# A nanobody against thioredoxin from Conidiobolus coronatus

The target, thioredoxin from *Conidiobolus coronatus*: MIHEVTSEKEFNQTLQENETVIYDFSAEWCGPCRYIEPVVMELSEAYTDVKVYKLDVDKVSSVAESQRIRAMPTLKLYKNGQPVHEVIGPDQKAIENLFHN

The starting nanobody, numbered sequentially along its chain: DVQLQESGGGLVQAGGSLRLSCAASGSIDDLLTMGWWRQAPGKEREFVARIFSSGKINLADSVKGRFTISIDSAENTLALQMNRLKPEDTAVYYCFAFQYRRYWGQGTQVTVSS

Folding the sequences together gives this model.
């Protein structure tokens, strides 16, 4: 199960505590976001060196704004607290490539 | 929908080998991952092995060093080479494929006699 981050403080902590992080930015109204949840779960079990979190852009809008989330789903890869790559949209192989970097 | 058909199951003595195959209805190269789960009598289905489109492989600890998973793109099949089989490997082996959700085959029986 992917841990949901519900505050900006928690978001910042996860980036400080972990070398490699992927965030799944989503919204409850976003059908494709639900469609790719099993994809993200499958990959998180395979790529155990990557910490995976999810964040609802409506619940934590300050993070969505600061991270410039403009479409859902957006998955962003962070290394040492810095955004490195992102994937916009529900493409399975693009999402795996994010985990593989 | 992805349709899967297993073959290669059977009866083998302990220490022996079997090779399972799984044919997929569409191109294997379009799937995120394929693999194998197994279910022994009275037990829950358990993970055995999987291979991702990237080439990443996961194996259950209980089969590491004994089982090898591979894709044959020319035959459009997934294979599981099972060596040094033990009675504990006796189960129905299910092929699975993943494309936004898991799809399952019908299963093939593997029986390892002592």

All structures and effects on binding here were computed from predicted models of the interface, and none was measured.

## The CDR1 edge and the CDR3 loop

The first trial made the edit L31->I in the nanobody's CDR1, where leucine only grazed target K93. Computed binding went down, so the starting design remained the reference, the design against which each new variant was judged. Isoleucine grazed the same lysine, and the backbone of binder D30 gained a hydrogen bond to target Q92. These contacts did not explain the loss.

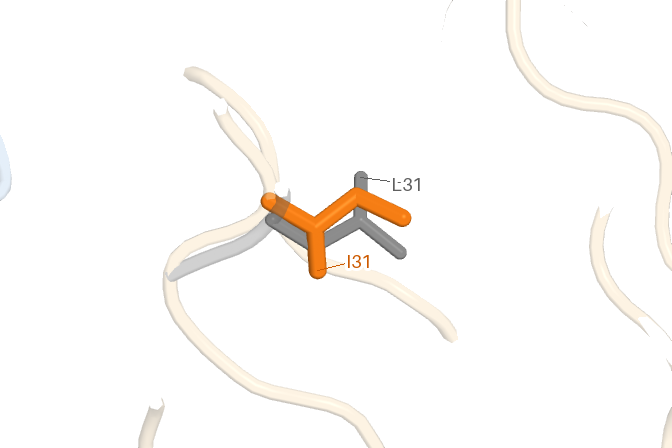
L31->I, with the old side chain in gray and the new one in orange; target residues, blue in the close-ups, were too distant to be drawn here. Each close-up shows one of several predicted models, with close polar atoms joined by dashes; the text counts only contacts that most of the models share.

Next came F96->L/Q99->K in CDR3. F96 had brushed target E42, and Q99 had brushed target Q92. Predicted binding was essentially unchanged, and the reference was kept. L96 made no lasting contact, while K99 stayed as peripheral as the glutamine. Binder D30 gained its backbone bond to target Q92 and binder L32 reached target E42, but binder D29 and S54 lost hydrogen bonds to target K93 and Y47, respectively. These small shifts may have offset one another.

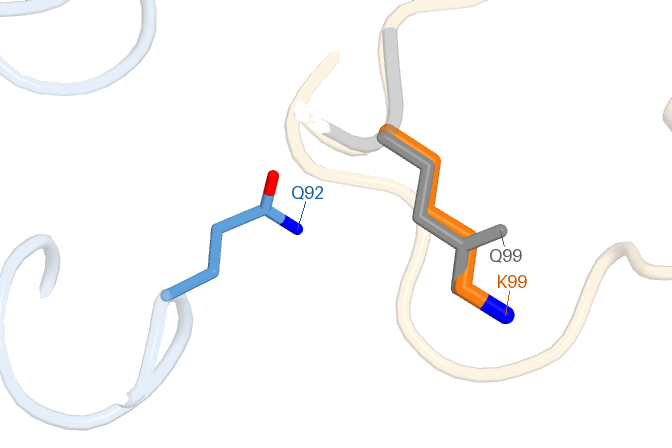
Q99->K beside target Q92.

The pair S53->L/Y100->E changed CDR2 and CDR3 together. S53 had hydrogen-bonded to target E96. Y100 had nestled against target Y35, I36, V39 and Q92, hydrogen-bonding to the backbone of P90 and Q92 and also holding Q92 through its own backbone. The predicted loss was large, and the variant could not be placed reliably on the target. Putting a charged glutamate into a mostly hydrophobic site was the likelier cause, since it could replace neither the tyrosine's ring nor its hydrogen-bond donor. Leucine also removed a hydroxyl, however, and the edits were not tested separately.

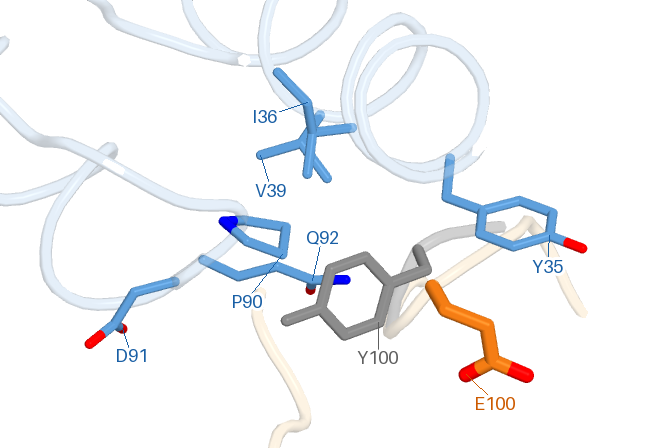
Y100->E among target Y35, I36, V39, P90, D91 and Q92.

## CDR2 and its neighbors on the acidic helices

R50->V replaced a CDR2 arginine that formed a salt bridge with target E42. Computed binding fell sharply, leaving no dependable model of the complex. Valine is short and uncharged, so the glutamate probably lost a partner that supplied both reach and positive charge.

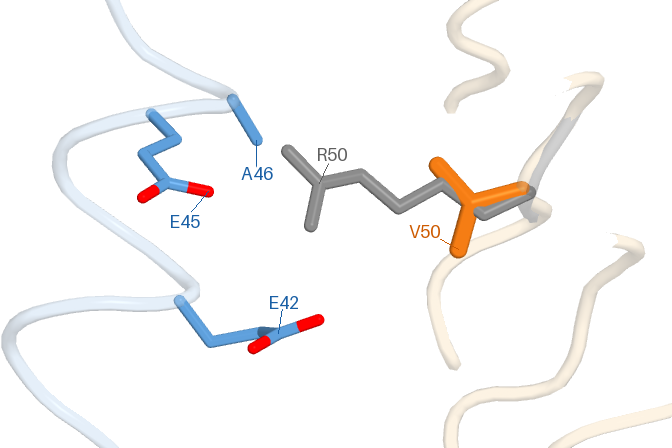
R50->V, overlaid on the reference pose, near target E42, E45 and A46.

In CDR1, D30->E lengthened an acidic side chain that lay at the fringe of target Q92 and K93. The result was a predicted loss. E30 hydrogen-bonded to target Q92 through its backbone, a bond that needed no particular side chain. The contacts gave no clear reason for the loss, but they showed that an added hydrogen bond need not mean a better design.

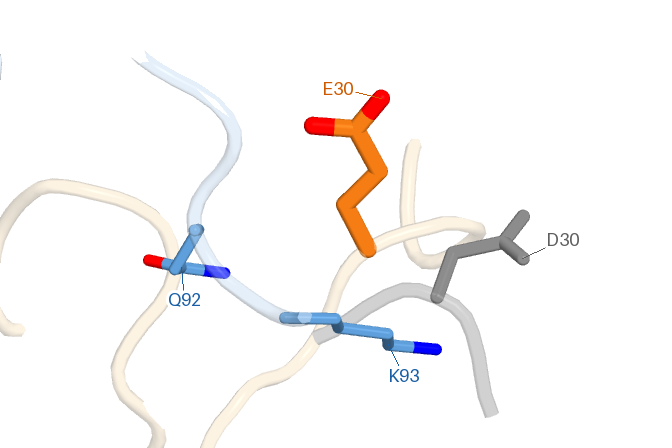
D30->E next to target Q92 and K93.

D30->M/S54->G combined another edit at that fringe with one in CDR2, where S54 hydrogen-bonded to target Y47 and E96 and rested against target H100. Computed binding dropped steeply, and the binder's position became uncertain. Glycine removed the serine's hydroxyl and may have loosened the loop, while methionine removed a charge near target K93. Either edit could have contributed.

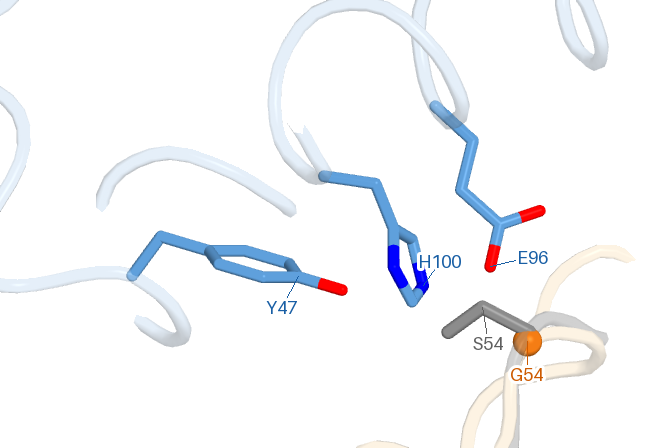
S54->G with target Y47, E96 and H100.

The following trial, S53->W/K56->H, put aromatic rings at two CDR2 positions. S53 had its hydrogen bond to target E96, and K56 lay along target A46 and Y47. Computed binding went up, and this variant became the reference.

W53 leaned on target K93, and H56 met target Y47. Binder N58 gained a hydrogen bond to the backbone of target A46, and binder R102 gained a salt bridge to target E45. Binder L32 drew away from target L43, and binder S54 lost its bond to target Y47. Flat rings suit both a lysine's hydrocarbon stem and a tyrosine's ring, which may have improved the fit, but neither edit could be credited alone.

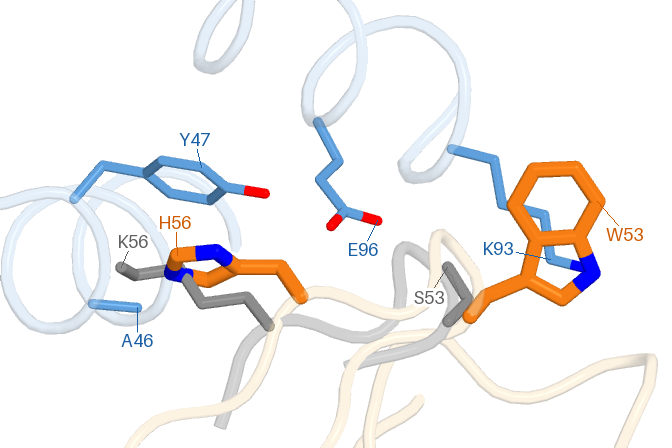
S53->W/K56->H facing target A46, Y47, K93 and E96.

## The aromatic contacts and the loops around them

F98->A removed the CDR3 ring that covered target P38, V39 and E42. A large predicted loss followed, with no well-defined bound arrangement. Proline and valine offer a nonpolar patch on this helix, and alanine's methyl group was probably too small to cover it.

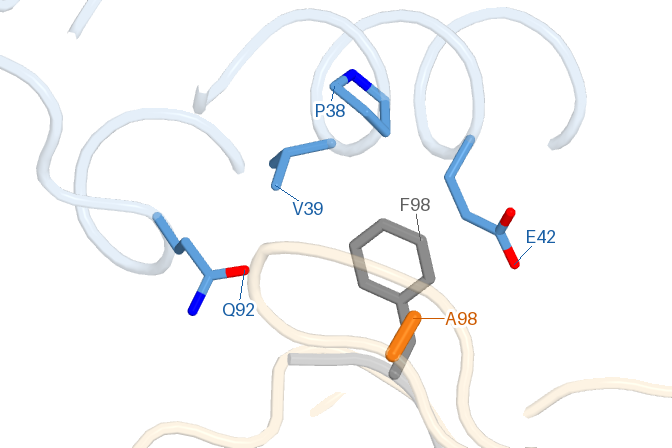
F98->A opposite target P38, V39, E42 and Q92.

In CDR2, F52->K exchanged a ring that sat against target L43, A46 and E96 for a flexible, positively charged chain. Computed binding went far down, and no trustworthy pose emerged. Although lysine might seem a natural partner for target E96, the site probably depended more on a broad hydrophobic surface over the target's leucine and alanine.

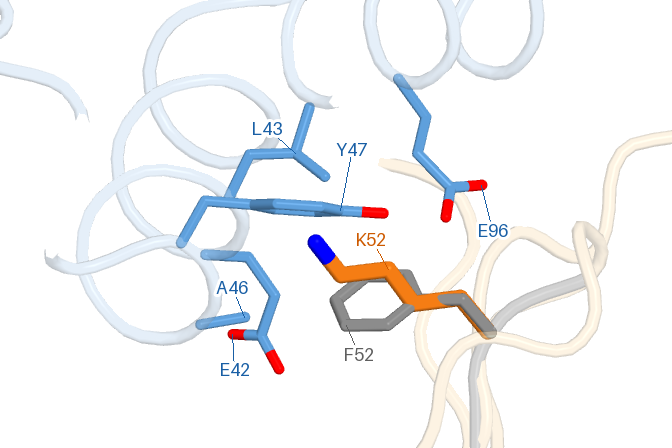
F52->K, overlaid on the reference pose, among target E42, L43, A46, Y47 and E96.

Q99->D returned to the CDR3 glutamine that only skimmed target Q92. This brought a predicted gain, and the edit was carried into the reference. D99 hydrogen-bonded to target Q92, and binder L32 added contact with target K93. A carboxylate can accept a hydrogen bond from a glutamine amide, so that pairing may have helped, though the gain could also have come from a subtler adjustment of the loops.

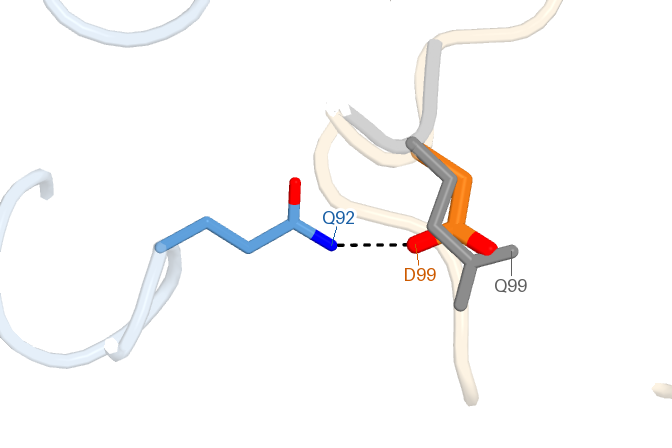
Q99->D alongside target Q92.

M34->L altered a residue at the end of CDR1 that had no persistent contact with the target. The predicted loss was large, and the complex could no longer be modelled with confidence. No interface contact accounted for this. The side chain at this position usually points into a nanobody's core, so branched leucine may have disturbed the support beneath the binding loops.

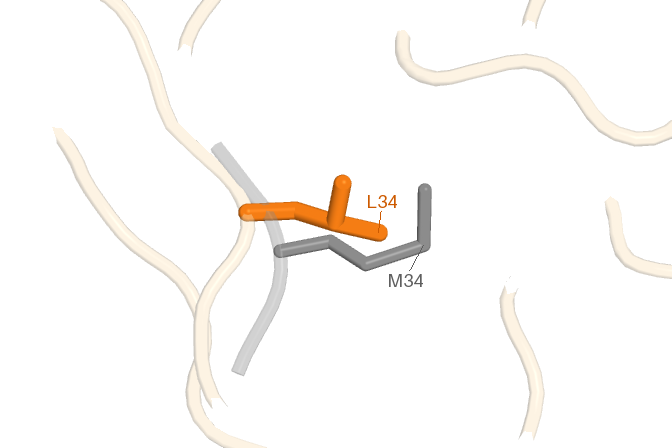
M34->L, with no target residue near enough to be drawn.

D99->R reversed the charge of the CDR3 residue that now hydrogen-bonded to target Q92. Computed binding held about level, so the reference kept D99. Arginine made only glancing contact with target Q92. Binder D30 and H56 gained hydrogen bonds to target Q92 and A46, respectively, while binder D29 and W53 let go of target K93 and binder Y100 lost its bond to the target Q92 backbone. Position 99 apparently tolerated either charge, and the aspartate's hydrogen bond was not essential.

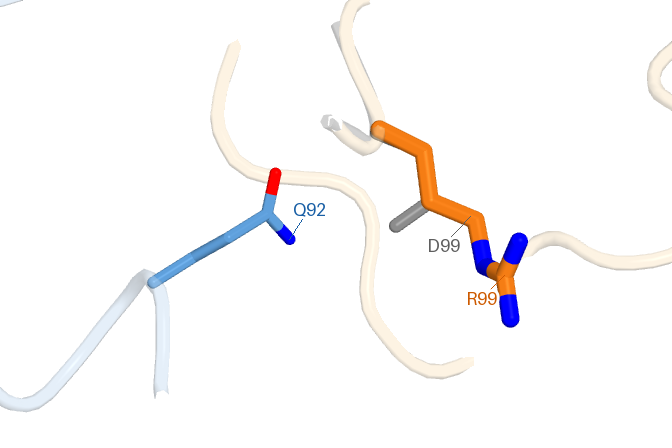
D99->R near target Q92.

## CDR1 and CDR2 across the two target helices

L32->Q put a polar amide in place of the CDR1 leucine that fitted against target Q92, K93 and E96. The outcome was a heavy predicted loss, with the binding mode left unresolved. Those target residues have polar tips but hydrocarbon stems, and leucine's nonpolar, forked end probably fitted against the stems in a way that glutamine could not.

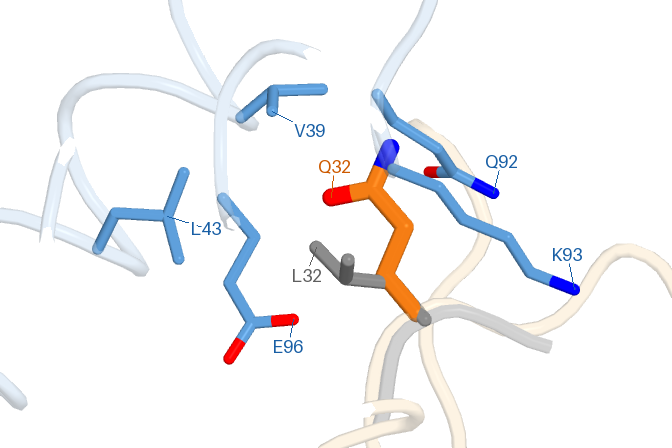
L32->Q, overlaid on the reference pose, with target V39, L43, Q92, K93 and E96.

R50->Q/W53->F changed two CDR2 residues. In this reference, R50 formed its salt bridge with target E42 and also touched target A46, while W53 lay against target K93 and hydrogen-bonded to target E96. Computed binding plunged, and the variant found no reliable placement. Glutamine could not form the salt bridge, and phenylalanine lacked the tryptophan's ring NH. The earlier R50->V result pointed toward the missing arginine, without clearing the other edit.

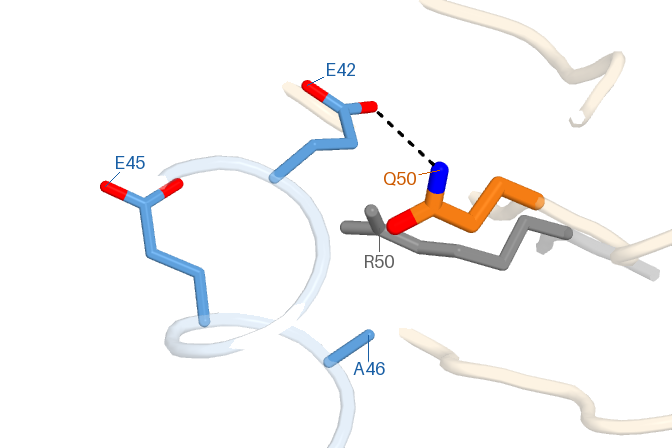
R50->Q beside target E42, E45 and A46.

R50->Q/S54->N paired the same arginine edit with a change to the serine that hydrogen-bonded to target E96. Here too the predicted loss was large and the pose uncertain. Asparagine can donate hydrogen bonds, but its extra bulk may have mattered. Still, every variant lacking R50 had fared very poorly, which suggested that target E42 needed a long, charged partner and that a neutral polar one was not enough.

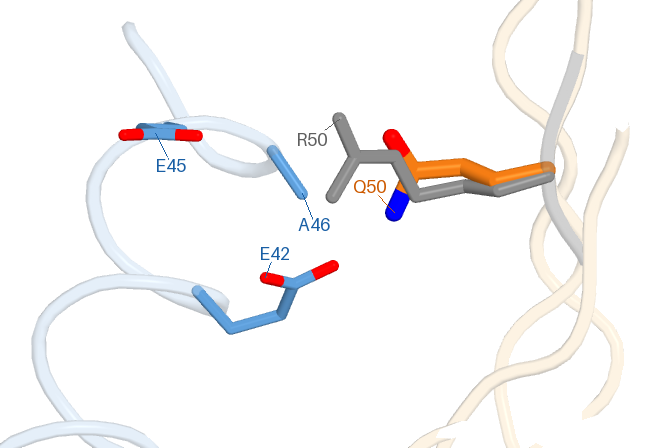
R50->Q, overlaid on the reference pose, facing target E42, E45 and A46.

T33->A trimmed a CDR1 threonine that made only slight contact with target E42. Computed binding rose, and the variant took over as the reference. A33 had no lasting target contact. Binder D30 gained its backbone bond to target Q92, while binder D29 and W53 lost their contacts with target K93. Similar shifts had accompanied D99->R without a gain, so they did not explain this one. The smaller side chain may have given neighboring residues room to settle.

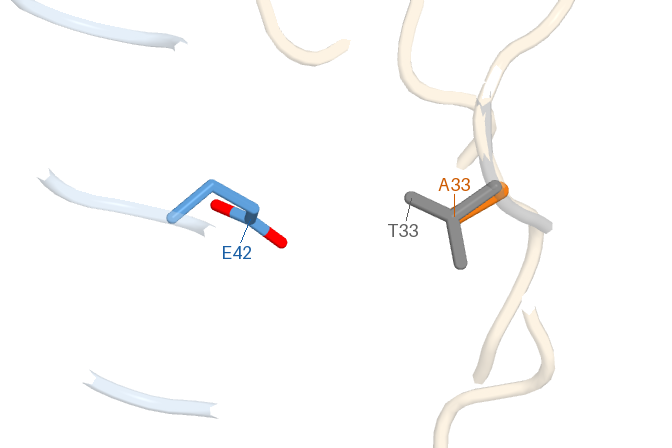
T33->A near target E42.

L32->V shortened the CDR1 leucine that still rested against target Q92, K93 and E96. Computed binding went down severely, and no convincing complex was obtained. Valine kept the hydrophobic character, but it branches closer to the backbone and probably could not reach as far into the site.

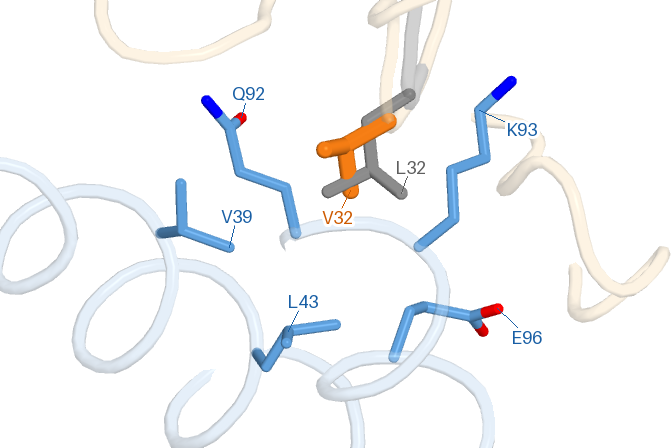
L32->V among target V39, L43, Q92, K93 and E96.

L32->T offered those same target residues a short side chain bearing a hydroxyl. This also gave a large predicted loss and an ill-defined pose. Taken with glutamine and valine, it suggested that the site required both leucine's reach and its nonpolar shape.

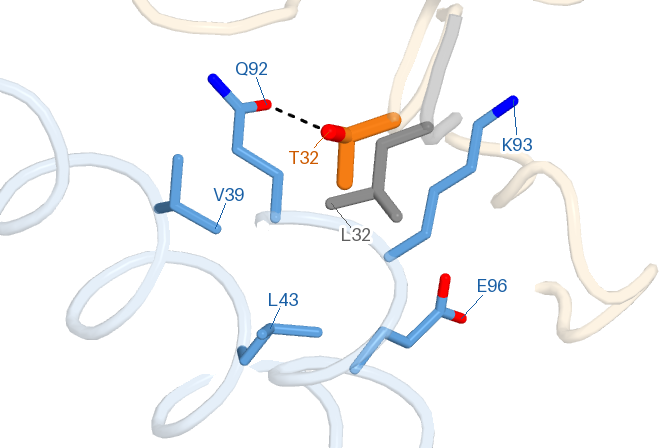
L32->T with target V39, L43, Q92, K93 and E96.

N58->G/F96->L edited CDR2 and CDR3. N58 had touched target A46 and hydrogen-bonded to its backbone, while F96 had just brushed target E42. The pair produced a predicted loss and was not kept. Neither new residue held a steady target contact. Binder R50 lost touch with target A46, although binder D29 and W53 regained target K93. Because F96->L had appeared earlier in a neutral pair, the lost asparagine was the likelier cause, though it was never tested alone.

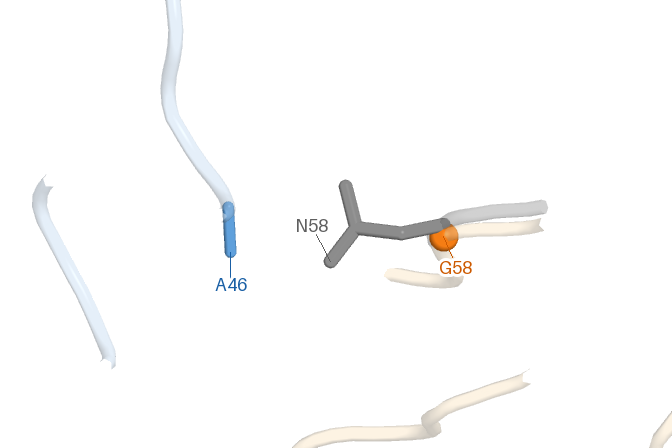
N58->G next to target A46.

## The whole interface

The best design carried T33->A/S53->W/K56->H/Q99->D. Together these edits gave a large predicted gain over the start, with a confidently modelled interface.

Its sequence was: DVQLQESGGGLVQAGGSLRLSCAASGSIDDLLAMGWWRQAPGKEREFVARIFWSGHINLADSVKGRFTISIDSAENTLALQMNRLKPEDTAVYYCFAFDYRRYWGQGTQVTVSS

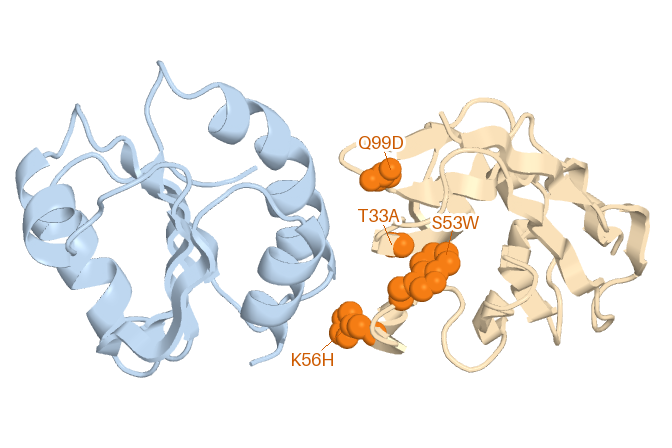
The whole final complex, with the target in pale blue, the binder in pale orange and the side chains that differed from the start as orange spheres.

The predictions favored a binder that covered the target's nonpolar surfaces with large, well-fitted side chains. Binder F98 lay over target P38 and V39, F52 over target L43 and A46, and L32 against target Q92, K93 and E96. Binder Y100 combined ring contact at target Y35, I36 and V39 with hydrogen bonds around target P90 and Q92, although it was only edited as part of a pair.

The target's acidic patch favored long, positively charged partners, with binder R50 at target E42 and the unedited R102 at target E42 and E45. Around this center, the best model used polar groups: binder S54 at target E96, H56 and N58 at the backbone of target A46, and D99 at target Q92. Position 99 tolerated either charge. Alanine was preferred to threonine at 33, and W53 and H56 were favored as a pair, though W53's contacts came and went.

The predictions argued against shrinking the main hydrophobic side chains, making them polar or charged, or neutralizing R50. They also argued against assuming that a conservative edit away from the main contacts was harmless, since L31->I, D30->E and especially M34->L all lowered computed binding.